User: The target is the copper chaperone PCu(A)C from Acidisphaera: MTVRPRFRQVRGRAARALFATGAAALIGTAALAAEPGLTVTDGWLRVIIAGRPAAGYFTVRNDGATPRVLNGARSPACGSLMLHRSTEAGGQERMEMVATATVPAHGTLRFTPGDYHLMCMQPTAAVRPGAKVPVTLTFADGGTVSGNFMVRGAKGQ
The starting design is a nanobody: DVQLVESGGGLVQAGGSLRLSCAASGFTSSNSDDYWGRQAPGKGREWVSGISWSGSLTAYASSVKGRFTISRDNAKNTLYLQMNNLKPEDTALYYCVKLTQEYLNRGGDPIFYLYWGQGTQVTVSS

The predicted pose of the binder on its target:
């Protein structure tokens, strides 16, 4: 006559329950390691004449393993916010609309005077020197990144 | 005196086509990026399409891509929008926009100017 069946059930269940609960919680937390994403920094808008289009500049960093294709931007402070690039051709500076700009994997893309810029068309009264305005960058894969852009006047104030 | 005049709007049945034109006059140069915008009843203005001054690059809002085609004839100072497979949600006042720039000094940022037409009405019946 053995009472071994009841003794096995009690020991096995208690020991496994304690280990499984603790291990599952820790494993779940570690599995959510953040994928490096997009970061926008140094965002600003240049207003030379109030109410007319303003140029926007920024740096975006892509910490991910694949290139990201910037294909748009938006702000509640702009009637539209479009991608442009300044170039020199035939001894003349000119501005042209562009469809996209690529942020390299593990790299950066800079929107700077004389090169890529955003064009804020029909800026609202919120676009004034000293203010900050929200800007969202949109990507071909559906991703977005946002930042507050500092508005500067003609002389950098 | 600068002027932008749109034409070619009208009433069209869903699935139909229209060709809009925008005649520009009084501008000293064709070196401008040109755009079509629209404003639906009770809504703000939205950008529909744009074309670089050379005509080499075009862009479209996602809602019209594949259905609308922007083009320009710089010799005639005219901007066009071919609209195919029209939908009731395309109902709007369509206006052309000319974006110009002026450089006050070498190497400085330009001043940007927007010029707007009065628009032409497009109404798409279901």
């Amino acid at each position: 006559m053995t009472v071994r069946p009841r003794f096995r059930q009690v020991r096995g269940r208690a020991a496994r329950a304690l280990f499984a609960t603790g291990a599952a919680a820790l494993i779940g937390t570690a599995a959510l390691a953040a994928e490096p994403g997009l970061t926008v920094t140094d965002g600003w808008l240049r207003v030379i004449i109030a109410g007319r289009p303003a140029a926007g500049y920024f740096t975006v960093r892509n910490d991910g393993a694949t290139p990201r294709v910037l294909n748009g931007a938006r702000s509640p402070a702009c009637g539209s916010l479009m991608l442009h690039r300044s170039t020199e051709a035939g001894g003349q500076e000119r501005m042209e609309m562009v469809a996209t700009a690529t942020v390299p994997a593990h790299g950066t893309l800079r929107f700077t005077p004389g090169d890529y810029h955003l064009m804020c068309m029909q800026p609202t009264a919120a676009v004034r020197p000293g203010a900050k305005v929200p800007v969202t960058l949109t990507f071909a894969d559906g991703g977005t990144v946002s930042g507050n852009f500092m508005v500067r006047g003609a002389k950098g104030q | 005196d600068v002027q932008l005049v749109e034409s070619g709007g009208g009433l069209v049945q869903a699935g139909g086509s229209l060709r809009l034109s925008c005649a520009a006059s009084g501008f000293t140069s064709s070196n401008s990026d040109d755009y079509w915008g629209r404003q639906a009843p009770g809504k703000g203005r939205e950008w529909v399409s744009g074309i670089s001054w050379s005509g080499s690059l075009t862009a479209y809002a996602s809602s019209v891509k594949g259905r609308f085609t922007i083009s320009r004839d710089n010799a005639k100072n005219t901007l066009y929008l071919q609209m195919n497979n029209l939908k009731p949600e395309d109902t709007a006042l369509y206006y052309c926009v000319k974006l110009t720039q002026e450089y006050l000094n070498r190497g400085g940022d330009p001043i940007f100017y927007l010029y707007w037409g009065q628009g032409t009405q497009v109404t798409v019946s279901s």
How does it sit on the target?

Advisor: Every structure and outcome here is computed by a predictive model, not measured. Numbering is sequential along each chain.

The nanobody covers a methionine-rich face of strands. Its Tyr35, Trp47, Leu99 and Phe112 lie against a patch that includes target Met82, Met95, Met119 and Met121. In CDR1, Asp33 hydrogen-bonds to target His84 and the Met97 backbone. CDR2 meets the target around Glu96, while CDR3 reaches target Arg46 and the loop from Ile48 to Pro53. Each variant is compared with the reference, the best design so far.

User: Does Y103Q with P110L reduce the binder's predicted affinity?

Advisor: No, predicted affinity seems steady. Binder position 103 loses most of its contact with target Glu93, while Leu110 picks that residue up, so the changes may offset each other. The starting design remains the reference.

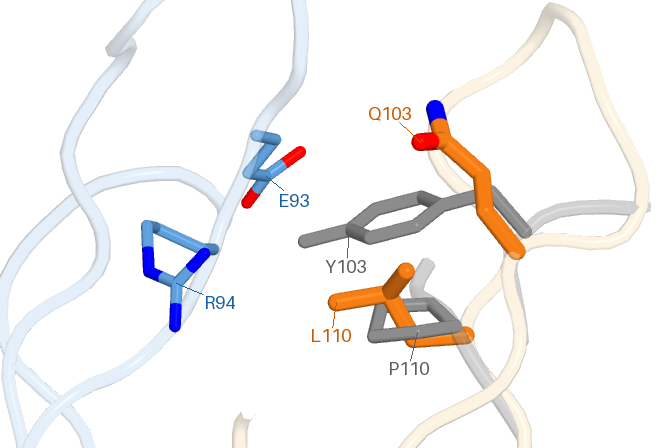
Y103Q and P110L near target Glu93 and Arg94, with old side chains gray, new ones orange and target residues blue. The close-ups each come from a single predicted structure, whose polar contacts are dashed; the discussion ignores those that don't recur across predictions.

User: True or false: the Y35D, F112R, L114F variant is predicted to bind less tightly.

Advisor: True, it is predicted to bind less tightly and is set aside. The original residues all rest on target methionines, and binder Tyr35 also hydrogen-bonds to target His84. Two new charges may suit that greasy surface poorly, but the variant cannot be placed reliably.

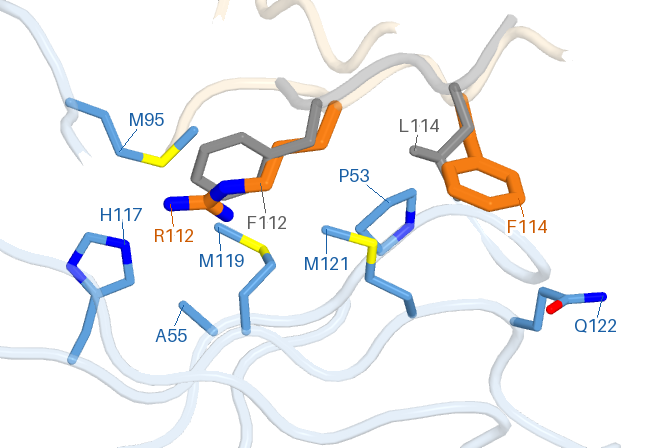
F112R and L114F laid onto the earlier pose, near target Pro53, Met95, Met119 and Met121.

User: Rank Q101G with L114D against the reference.

Advisor: The variant is predicted to be stronger and becomes the reference. Binder Gly101 largely lets go of target Met95, and Asp114 keeps target Pro53 but leaves Met121. Glycine may let CDR3 settle differently, and an acid may suit nearby target Arg52, though their effects are not separated.

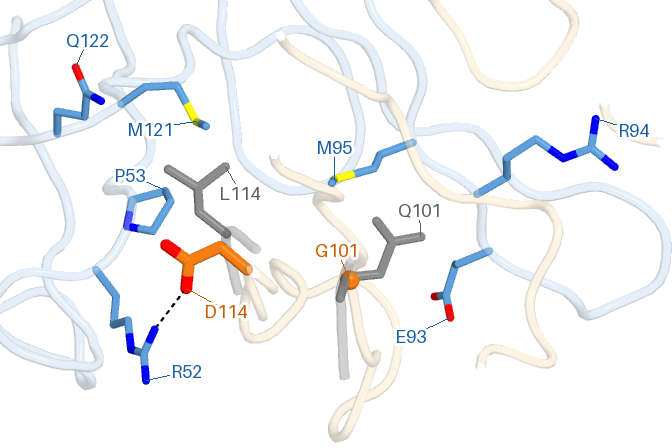
L114D and Q101G with target Arg52, Pro53, Met95 and Met121.

User: What is your best estimate: does S52L with I111A strengthen, weaken or preserve binding?

Advisor: It weakens binding, by this computed estimate, so neither stays. Binder Leu52 lies against target Glu96 as serine does, but Ala111 only grazes target Ile48, where isoleucine makes fuller contact. Losing that hydrophobic contact may be the cost.

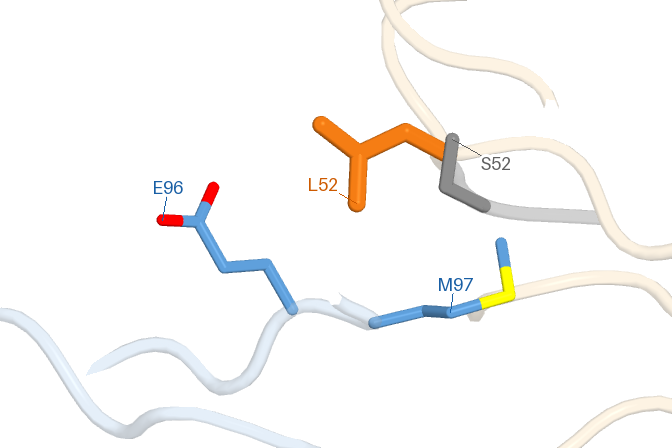
S52L beside target Glu96 and Met97.

User: Is the I51R, I111V variant a weaker or stronger predicted partner?

Advisor: Apparently neither, as modelled, and the reference stands. Binder position 51 hardly reaches target Met97 with either side chain. Val111 meets target Ile48 and Ile49, suggesting that a smaller branched residue suffices.

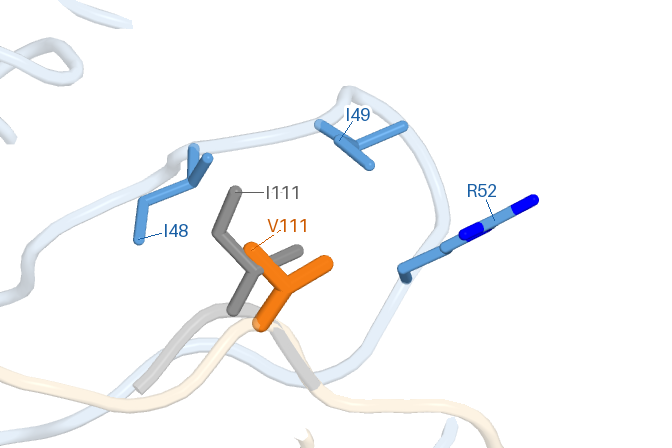
I111V with target Ile48, Ile49 and Arg52.

User: Does W53S with G107Y reduce predicted affinity?

Advisor: No, predicted affinity increases, and both are carried forward. Binder Ser53 gives up tryptophan's packing against target Arg94 and Glu96 but still hydrogen-bonds to Glu96. Binder Tyr107 finds no lasting contact. The nanobody shifts, bringing its Trp47 onto target Met121, so the gain may come from overall seating.

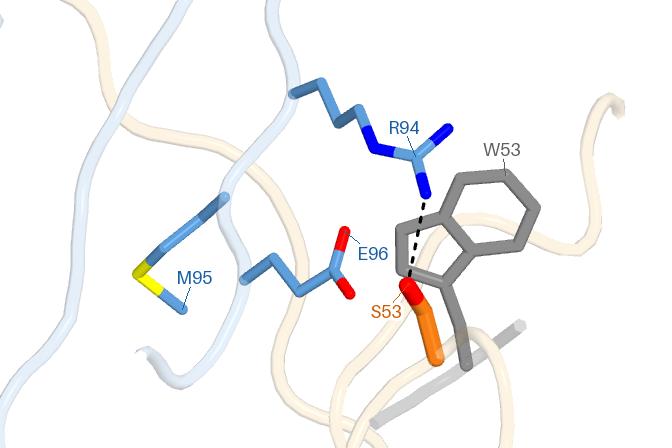
W53S beside target Arg94, Met95 and Glu96.

User: True or false: Y113F loosens modelled binding.

Advisor: True, modelled binding is looser, so tyrosine stays. Binder Phe113 meets target Ile49 and Arg52, whereas Tyr113 has no consistent contact in the reference. However, the pose moves and binder Ser53 loses its hydrogen bond to target Glu96. The local gain may come at the expense of the wider fit.

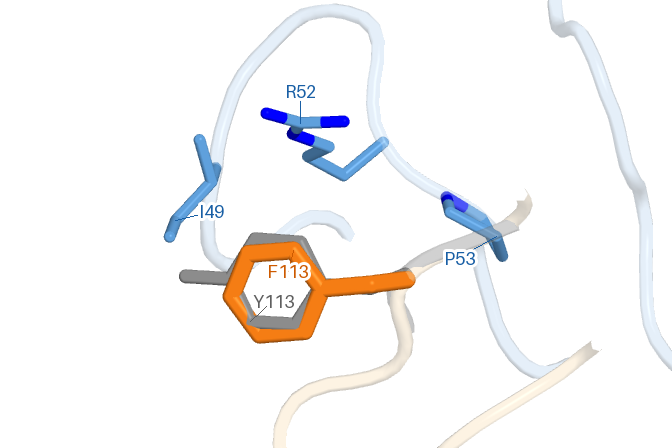
Y113F near target Ile49, Arg52 and Pro53, with the old binder laid onto the new pose.

User: Which is expected to bind more strongly, the reference or the D33L, S53Y, E102Y variant?

Advisor: The reference is expected to, and it stays. Binder Leu33 loses the hydrogen bonds to target His84 and the Met97 backbone, and Tyr53 loses the one to target Glu96. Binder Tyr102 gains packing along target Glu93 to Met95 but drops bonds to Tyr57 and Gly114. In this shifted pose, packing seems not to repay the lost polar links.

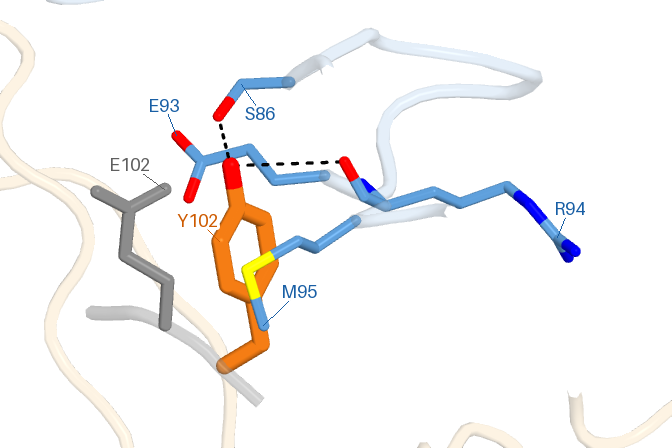
E102Y near target Ser86, Glu93, Arg94 and Met95, with the old binder laid onto the new pose.

User: What is your estimate for S53Q, G101Q and D114L together?

Advisor: They greatly weaken predicted binding and are dropped. The nanobody moves, and none of the three holds a target contact. Binder Asp114's salt bridge to target Arg52 and Ser53's hydrogen bond to target Glu96 both vanish, plausibly removing two anchors at once.

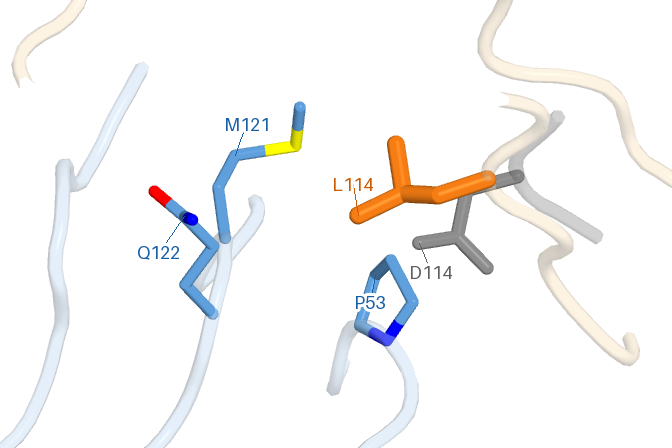
D114L near target Pro53, Met121 and Gln122, with the old binder laid onto the new pose.

User: Is the L99P, D109R, F112E variant a weaker or stronger predicted partner?

Advisor: Much weaker, the prediction suggests, so it is discarded. In the reference, binder Leu99 and Phe112 cover target methionines, and Asp109 pairs with target Arg46. Proline could distort CDR3 and arginine could repel Arg46, but with no dependable pose this remains inference.

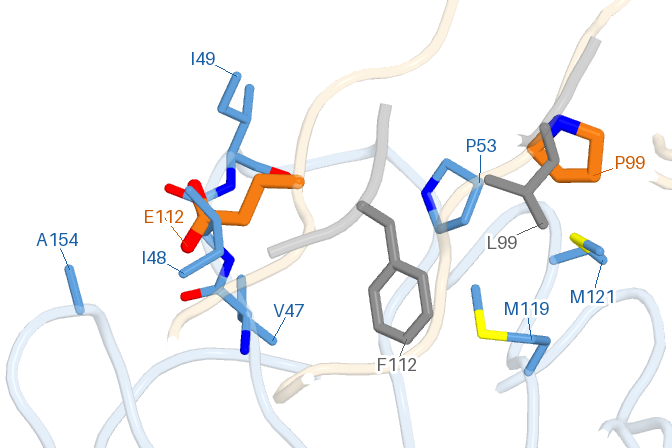
F112E and L99P laid onto the earlier pose, near target Ile48, Pro53, Met119 and Met121.

User: Does combining L57K, L99P and F112Y reduce predicted affinity?

Advisor: Yes, predicted affinity falls sharply, and the reference holds. The variant's placement is uncertain. Binder Leu57 normally lies along target Met97 to Ala99, and Leu99 against target Pro53 and three methionines. Both variants containing Pro99 fare very badly, which casts suspicion on it without isolating it.

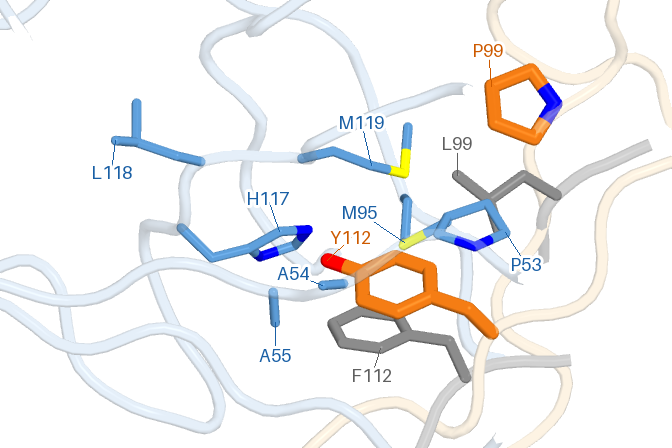
F112Y and L99P with target Pro53, Met95, His117 and Met119.

User: True or false: L57I with Y113F is predicted to bind less tightly.

Advisor: True, predicted binding weakens, and neither is kept. The pose shifts, with binder Ile57 meeting target Glu96 instead of Met97 to Ala99, and Phe113 touching target Arg52. Y113F is unfavorable alone, so Ile57 cannot be assigned the blame.

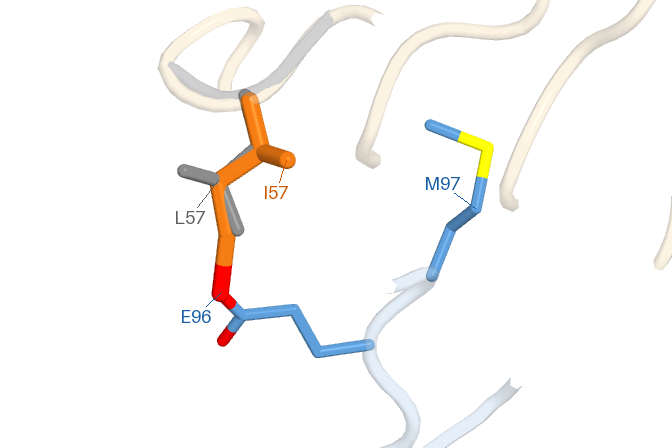
L57I near target Glu96 and Met97, with the old binder laid onto the new pose.

User: Rank N31Y with D33H against the reference.

Advisor: The reference binds more strongly in the model and remains. Binder Tyr31 trades a hydrogen bond to target Arg94 for packing. His33 likewise rests against target Met82, His84 and Met97 without aspartate's hydrogen bonds. This edge may reward polar pairing over bulk.

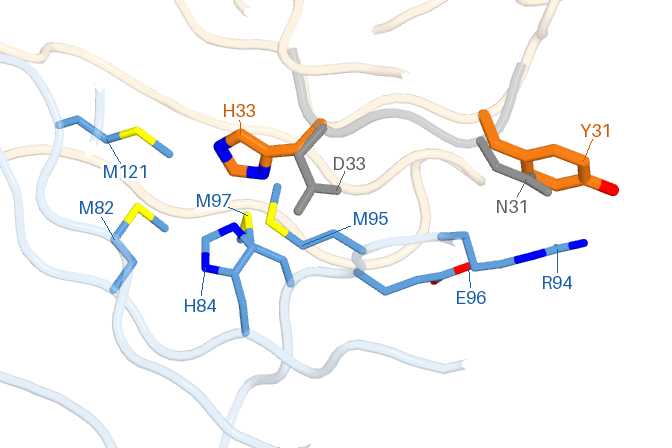
D33H and N31Y with target Met82, His84, Arg94 and Met97.

User: Would you estimate that L57W with G101N strengthens, weakens or preserves binding?

Advisor: It weakens computed binding, so both are left behind. Binder Trp57 covers the same residues as leucine, and Asn101 adds contact with target Met95. Those contacts do not explain the decline, though binder Ser53 again loses its bond to target Glu96.

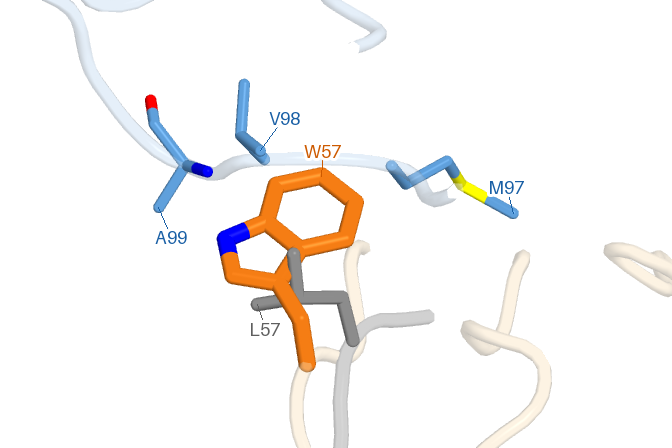
L57W against target Met97, Val98 and Ala99.

User: Is the S54T, Y103A, F112D variant a weaker or stronger predicted partner?

Advisor: Stronger, as predicted, and it becomes the reference. Binder Asp112 gives up phenylalanine's packing on target Ala55, Met95, His117 and Met119, and Thr54 has no stable contact. Meanwhile, binder Ala103 and Leu104 settle onto target Ile48, and Glu102 onto target His117. CDR3 repacking may outweigh the loss, but no single substitution can take the credit.

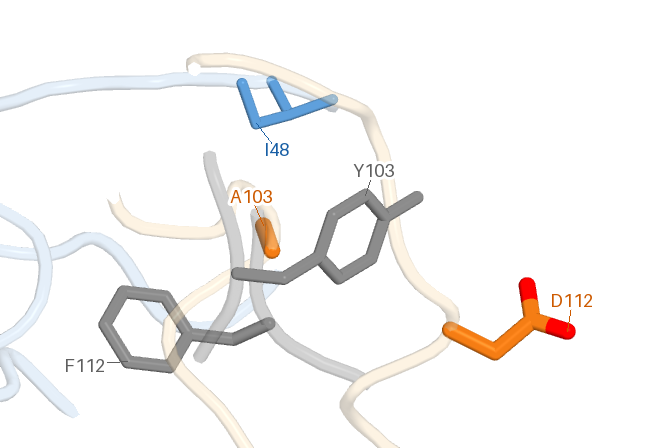
F112D and Y103A with target Ile48, the old binder laid onto the new pose.

User: Does D33N reduce predicted affinity?

Advisor: No, predicted affinity increases, and the substitution is kept. Binder Asn33 loses the hydrogen bond to target His84 but bonds to the backbone of Met95 as well as Met97. An amide both donates and accepts hydrogen bonds, which probably suits this exposed strand.

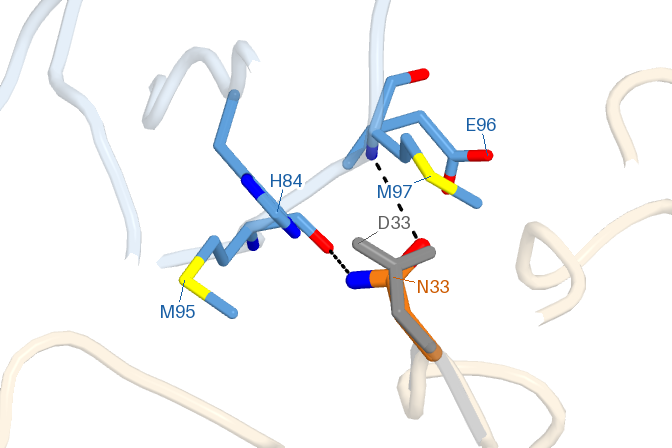
D33N with target His84, Met95, Glu96 and Met97.

User: True or false: R106Q with P110F loosens modelled binding.

Advisor: True, modelled binding is far looser, and the reference is retained. Neither binder Arg106 nor Pro110 consistently touches the target, and the variant has no trustworthy pose, so contacts offer no explanation. Proline may help hold the shape of CDR3.

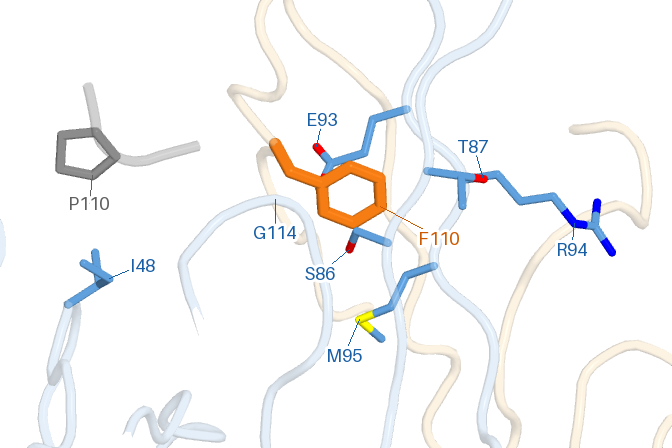
P110F laid onto the earlier pose, near target Ile48, Ser86, Glu93 and Met95.

User: How does T54K with D114W rank against the reference?

Advisor: The reference is predicted to bind more strongly and stays. Binder position 54 only brushes target Glu96 either way. Trp114 lies against target Arg52 and Pro53 but cannot form aspartate's salt bridge, which is the likelier cost.

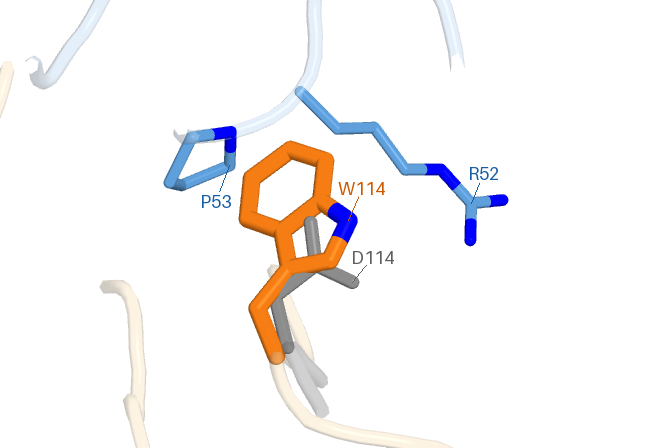
D114W beside target Arg52 and Pro53.

User: Which design is best overall?

Advisor: The best carries D33N, W53S, S54T, Q101G, Y103A, G107Y, F112D and L114D: DVQLVESGGGLVQAGGSLRLSCAASGFTSSNSNDYWGRQAPGKGREWVSGISSTGSLTAYASSVKGRFTISRDNAKNTLYLQMNNLKPEDTALYYCVKLTGEALNRYGDPIDYDYWGQGTQVTVSS
It is predicted to bind far better than the starting design, with a confidently modelled interface.

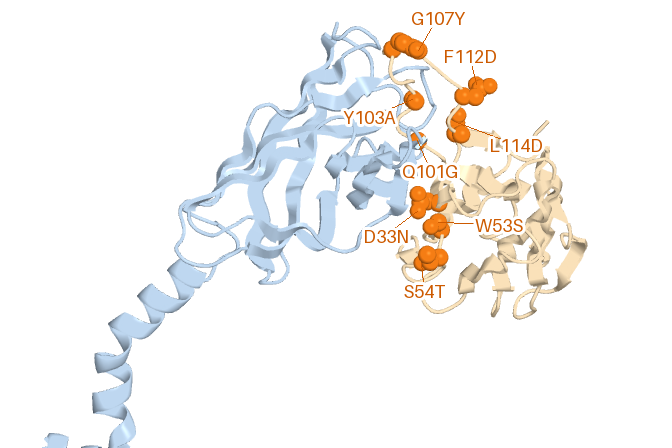
The final complex, with the target pale blue, the binder pale orange and side chains that differ from the start as orange spheres.

User: What does this target want from a binder?

Advisor: The predictions favor hydrophobic cover for the target's methionines: binder Trp47 on Met82 and Met121, Tyr35 on Met121, Leu99 on Met95, Met119 and Met121, and Leu57 along Met97 to Ala99. Binder Ala103 and Leu104 add packing on target Ile48.

Around that core, they favor compact polar side chains. These include an amide at binder position 33 for the target backbone, serine at 53 for target Glu96, and aspartate at 114 for target Arg52. Binder Glu102 supplies hydrogen bonds to target Tyr57, Ser86 and Gly114.

They disfavor phenylalanine at binder position 113. On the less certain evidence of combined substitutions, they also argue against proline at 99, bulky replacements for the polar residues at 33, 53 and 114, and enlarging Gly101. Even CDR3 positions that make no contact deserve care, since they may set the shape of the loop.